Researcher: The target is an ABM domain-containing protein: MEQAARERITLVEVLERTAPFPVFTATVQAAVQRLESEGVSSLLSIQFHARPDDTEVGVVITFADSRQVMEHIRRISSWPEFKALLGVAKPVDVRVYGRLGEEAQAWLRTMNVVSKVFESPVAGFVR

The starting binder is a nanobody: EVQLLESGGGLVQPGGSLRLSCAASGFSIDKYLMSWVRQAPGKGPEWVSGILAIIDKTYYADSVKGRFTISRDNSKNTLYLQMNSLRAEDTAVYYCAKHPNRYDDGDYYDYRGQGTLVTVSS

A model of the two together, with the target as the first chain:
Amino acid sequence: MEQAARERITLVEVLERTAPFPVFTATVQAAVQRLESEGVSSLLSIQFHARPDDTEVGVVITFADSRQVMEHIRRISSWPEFKALLGVAKPVDVRVYGRLGEEAQAWLRTMNVVSKVFESPVAGFVR
Amino acid sequence: EVQLLESGGGLVQPGGSLRLSCAASGFSIDKYLMSWVRQAPGKGPEWVSGILAIIDKTYYADSVKGRFTISRDNSKNTLYLQMNSLRAEDTAVYYCAKHPNRYDDGDYYDYRGQGTLVTVSS
């Protein structure tokens, strides 16, 4: 397995949308636009998918390594776009793929919604 | 105890204006997404407008954009809807609503009051 694939951290999340669909979509789009436009290097990718006729939201987030998870969290914590996300959705389930360092593990424990952690890499690659 | 009390509805001619109020108690409106929702006779509820005070952002349904203005007064814990250029299709019972957020511990409430009737008629 390539070293980059071994170090990668992936979060697979389910959220519950708590706002009307137009408010939720506008809020998510603004947050993603800021992340993209600022060239945030701590985050490799983020994708939101939603269903207009129910409240379930799927999110896949990837980071290069565990340190980048914490850098990302610290960076966005003061952003109005991130605060707005907290007002329109809440996490239901989080699955973690990858080996987290101690700081990220501590942060993860505060979430209370983590259902499973898959720490041990077996195989993979990054193109 | 969460309570929402709407007022300000009435009978108005097409093209007229009304201002709705929603007095909130039991929570601070500046911590939640607050909305106006309306329900016309024989129809399901329709979301009209929202305000997310955390970032001071307002939202409008296409059907009311440019005619309605949502606002708040945090010192009175009160939400407002200024409705201008009213049309017959705006006739409905109007409710304010509190939406849950991440700060509610698994507690999801679509609270709304008893509503206030707006009738737009010649």

How does it sit?

Modeller: These structures and binding effects are all computed, with no assay behind them. Binder L33, W47 and Y59 gather around target V23. In CDR2, L52 and I55 meet the target helix bearing A84, while CDR3 reaches target T18, P20, L86, G87 and P91.

Researcher: Binder L52 rests on target A84, and R102 touches target P91 and L86, with a backbone hydrogen bond to the latter. Does L52S with R102G make binding worse or better?

Modeller: Much worse, most likely. No reliable pose emerges. Shrinking both side chains may remove needed packing, but their effects can't be separated.

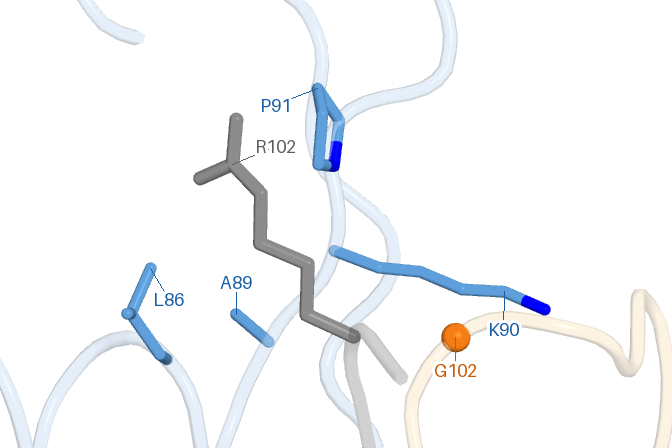
R102G is overlaid on the earlier pose near target L86 and P91, with the old side chain gray, the new residue orange and the target blue. Dashes in these pictures mark polar contacts in a single prediction; the text follows the consensus of the predictions, so the two can differ.

Researcher: Binder P100 touches target T18 and makes a backbone hydrogen bond there; D110 has no steady contact. Does P100G with D110Y outperform the baseline, still our starting design?

Modeller: No, it is predicted to underperform badly, with no convincing placement. Glycine may loosen CDR3, though the tyrosine could also be responsible.

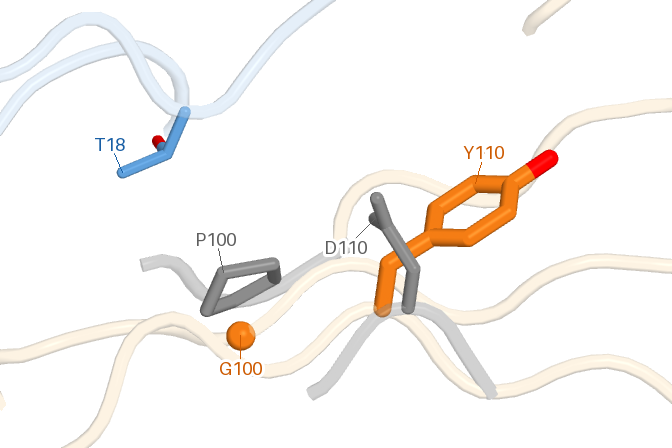
P100G and D110Y are overlaid on the earlier pose with target T18.

Researcher: Binder S35 grazes target P20, and L52 meets target A84. Does the S35E, L52V mutant bind more tightly?

Modeller: No, predicted binding is far weaker, and the pose is uncertain. A charge beside nonpolar target P20 might be costly, as might shortening the leucine.

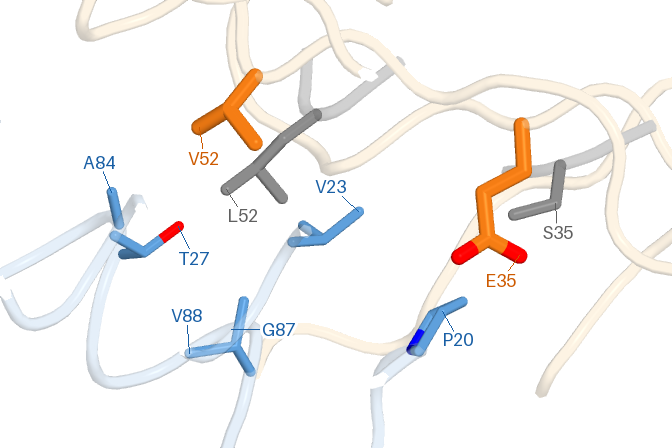
L52V and S35E are shown with target P20, V23 and A84.

Researcher: Binder Y59 lies against target V23 and A26 and hydrogen-bonds to T27. Does Y59R reduce the hold?

Modeller: Yes, the modelled hold drops sharply, leaving no dependable pose. That largely nonpolar patch probably suits an aromatic ring better than a flexible, charged chain.

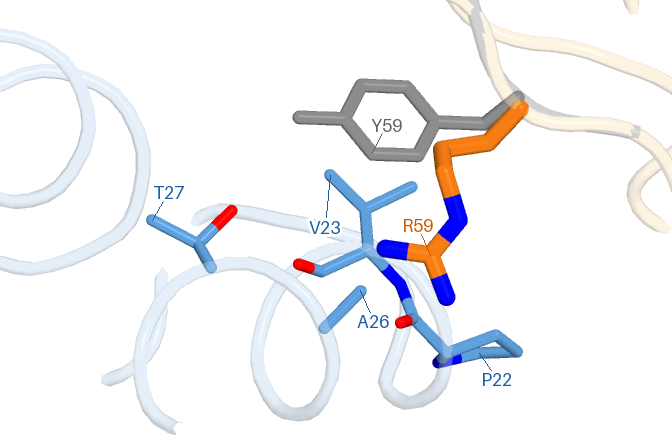
Y59R is overlaid on the earlier pose beside target V23, A26 and T27.

Researcher: Binder I55 touches target P80 and A84, while R102 meets target L86 and P91. Is binding worse or better with I55Q and R102L?

Modeller: Far worse, by prediction, and the binder can't be placed reliably. Polar glutamine may suit that nonpolar spot poorly, but either substitution could be responsible.

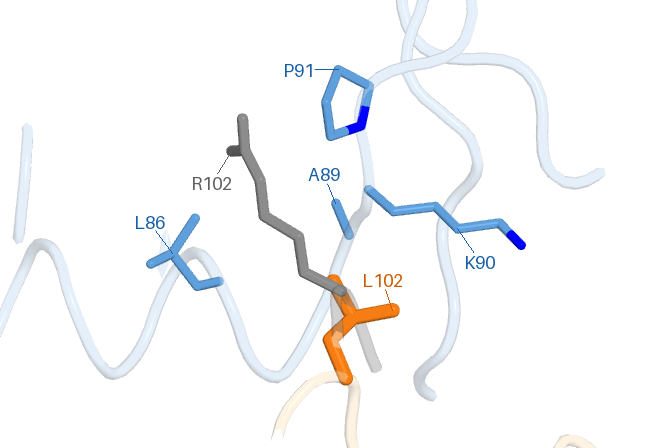
R102L is shown with target L86, K90 and P91.

Researcher: Does L52Q alone, replacing the leucine against target A84, outperform the baseline?

Modeller: Yes, it is predicted to, and it becomes the baseline. Q52 hydrogen-bonds to target T27, and binder I54 gains packing against target P80 and A84. Binder H99 loses its packing with target P20, and P100 its bond to target T18. The amide's new polar partner and the added packing plausibly outweigh those losses.

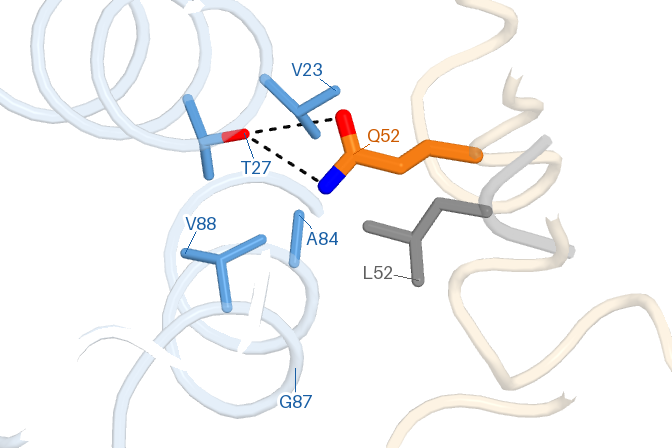
L52Q is shown with target V23, T27 and A84.

Researcher: Now Q52 bonds to target T27, N101 touches target L86 and G87, and R102 meets target L86, K90 and P91. Do Q52L, N101Q and R102Y together tighten binding?

Modeller: No, computed binding is much weaker. L52 returns to target A84, which binder I54 leaves, and Q101 only brushes its neighbours. Y102 keeps the backbone bond and packs against target K90 and P91. Losing the bond to target T27 may contribute, though nothing is isolated.

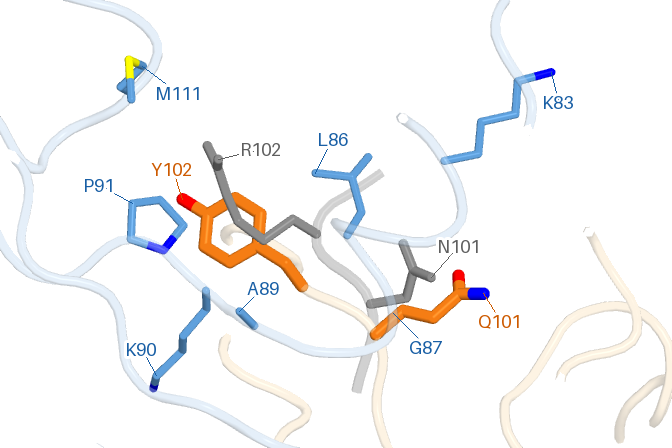
R102Y and N101Q are shown with target L86, G87, K90 and P91.

Researcher: Binder I54 covers target P80, K83 and A84. Does I54V reduce the hold when Q52L also removes the partner of target T27?

Modeller: Yes, the predicted hold is reduced. Binder L52, H99 and P100 recover their starting contacts, but V54 only skims target K83, and Y59 loses target A26. Glutamine may help seat CDR2 as a whole.

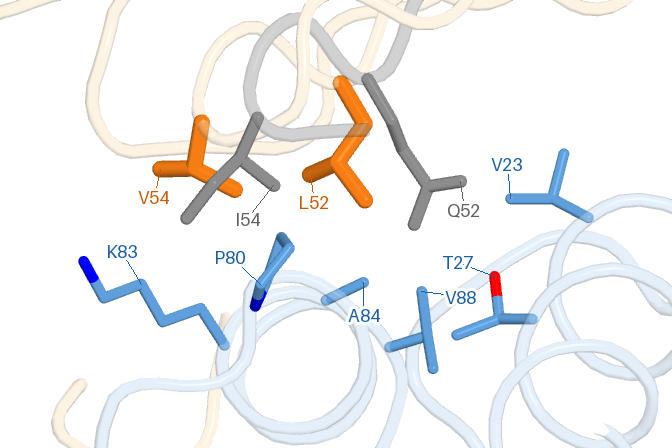
Q52L and I54V are shown with target T27, K83 and A84.

Researcher: Binder D30 has no steady contact, I54 covers target P80, K83 and A84, and I55 meets target P80, E81 and A84. Is D30N with I54V and I55V worse or better?

Modeller: Better, the predictions say, so all three enter the baseline. V54 keeps its three partners, while V55 drops only target E81. Compact side chains may fit this helix well, but the contacts don't clearly explain the gain.

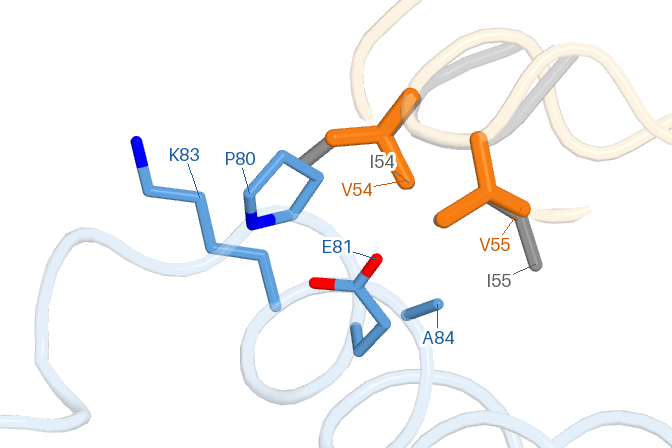
I54V and I55V are shown with target P80, E81, K83 and A84.

Researcher: Both valines sit on that helix, and binder P100 grazes target T18, L86 and G87. Does the V54E, V55I, P100S mutant outperform the baseline?

Modeller: No, it is expected to fall far short. I55 regains target E81, but E54 hardly reaches the helix and S100 just brushes target G87. Binder L33 loses target A19, and R102 loses its bond and packing with target L86. Charge at binder position 54 or a looser CDR3 could be responsible.

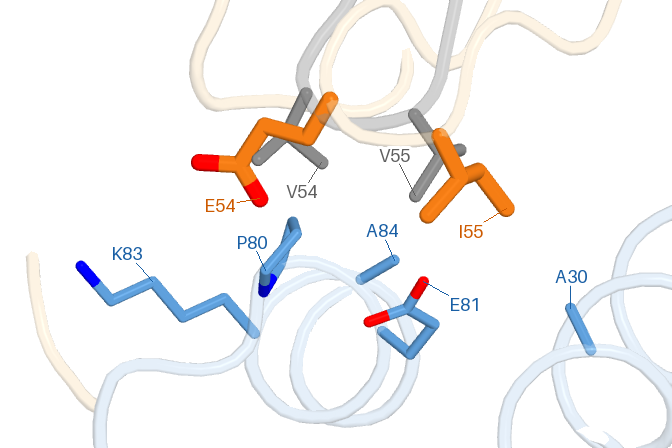
V55I and V54E are shown with target P80, E81, K83 and A84.

Researcher: Binder L33 contacts target A19 and V23, Q52 bonds to target T27, and N101 skims target L86 and G87. Do L33W, Q52L and N101Y together bind more tightly?

Modeller: No, modelled binding is far weaker, without a trustworthy pose. Two bulky rings may crowd the interface, and leucine cannot supply glutamine's hydrogen bond.

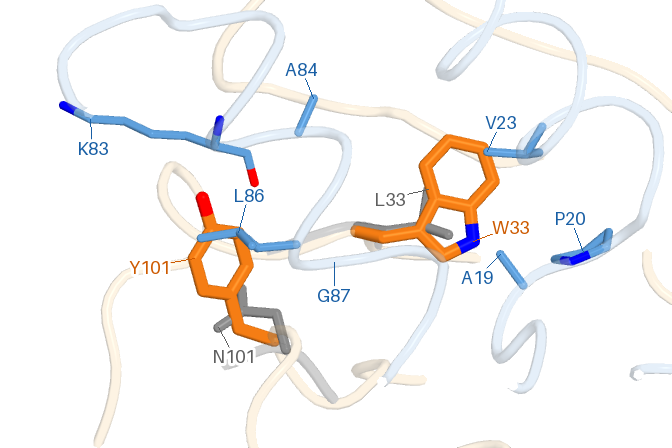
L33W and N101Y are overlaid on the earlier pose near target A19, V23, L86 and G87.

Researcher: Binder V54 rests on target P80, K83 and A84. Does V54I reduce the hold?

Modeller: No, the predicted hold is about the same, and the baseline keeps valine. Isoleucine touches the same residues, so either seems to fit. The earlier gain therefore probably owes more to I55V or D30N.

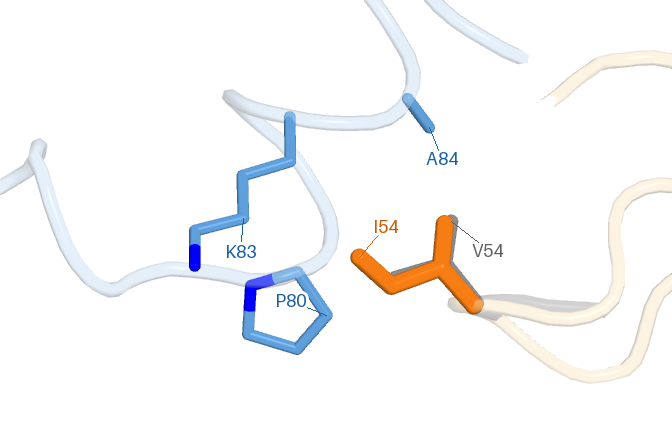
V54I is shown with target P80, K83 and A84.

Researcher: Binder N101 only brushes target L86 and G87. Does N101P make binding worse or better?

Modeller: Much worse, most likely. P101 makes no steady contact, and binder R102 stops packing against target L86. Proline restricts the backbone and lacks an amide hydrogen, so it may distort the loop.

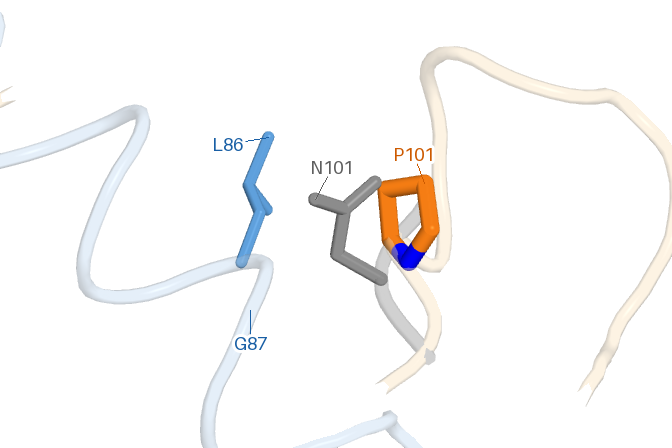
N101P is shown with target L86 and G87.

Researcher: Binder Y103 grazes target K83, and Y108 leans on target K90. Does Y103Q with Y108D outperform the baseline?

Modeller: No, predicted performance is on par, and neither is kept. Q103 packs against target L86, and D108 adds a salt bridge to target K90. Exposed charge pairs compete with water, which may limit the benefit.

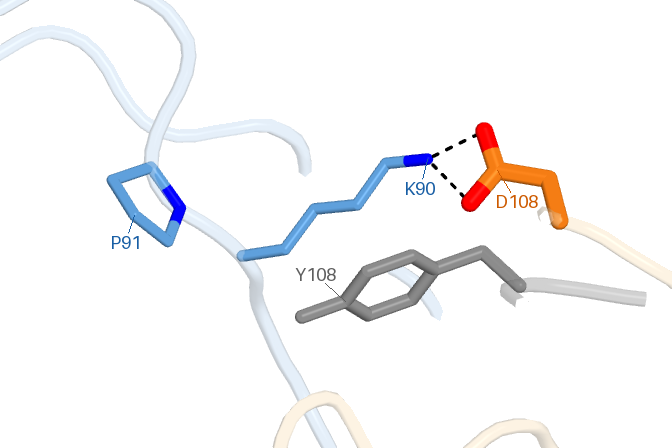
Y108D is shown with target K90 and P91.

Researcher: Binder Y32 has no steady contact, while R102 touches target L86 and P91 and bonds to the L86 backbone. Does Y32N with R102Y bind more tightly?

Modeller: Yes, it is predicted to, and both are carried forward. N32 still has no steady contact. Y102 keeps the backbone bond and lies against target K90 and P91. Binder Y103 gains a hydrogen bond to the backbone of target S77 and packing with target F82. The new ring may settle CDR3, but Y32N could contribute, and R102Y also appeared in a much poorer mutant.

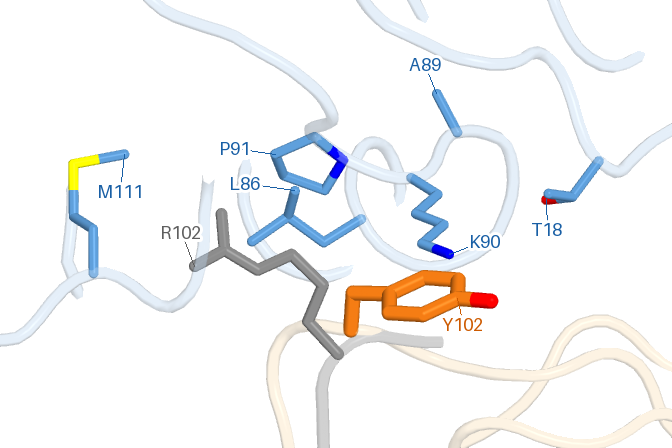
R102Y is shown with target L86, K90 and P91.

Researcher: Which design is best overall?

Modeller: The one carrying D30N, Y32N, L52Q, I54V, I55V and R102Y. It has a confidently modelled interface and is predicted to be far better than the start: EVQLLESGGGLVQPGGSLRLSCAASGFSINKNLMSWVRQAPGKGPEWVSGIQAVVDKTYYADSVKGRFTISRDNSKNTLYLQMNSLRAEDTAVYYCAKHPNYYDDGDYYDYRGQGTLVTVSS

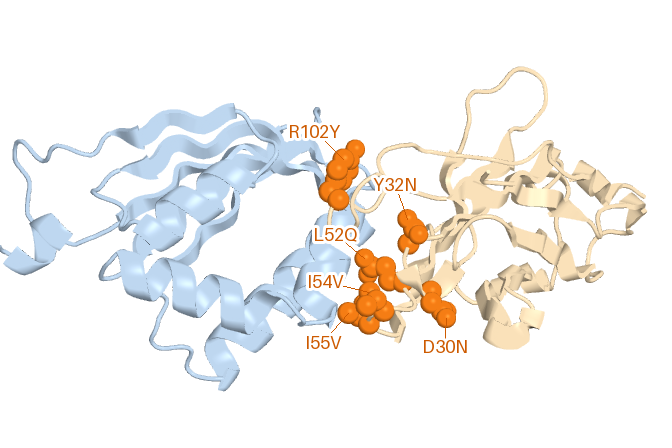
The whole final complex shows the target in pale blue and the binder in pale orange, with side chains that differ from the start as orange spheres.

Researcher: What does this target want from a binder?

Modeller: The predictions favor glutamine at binder position 52, bonding to target T27, the only gain traced to a single substitution. They favor tyrosine at 59, alongside binder L33 and W47 around target V23. Against target P80 and A84, they favor branched nonpolar side chains: valine or isoleucine at 54, and perhaps valine at 55. In CDR3, the favored arrangement has Y102 bonding through its backbone to target L86, and Y103 reaching target S77 and F82.

They argue against arginine at binder position 59 and proline at 101. Glutamate at 35 or 54, bulky rings at 33 or 101, glycine at 102 and replacing P100 also look risky, though each appears only alongside other substitutions.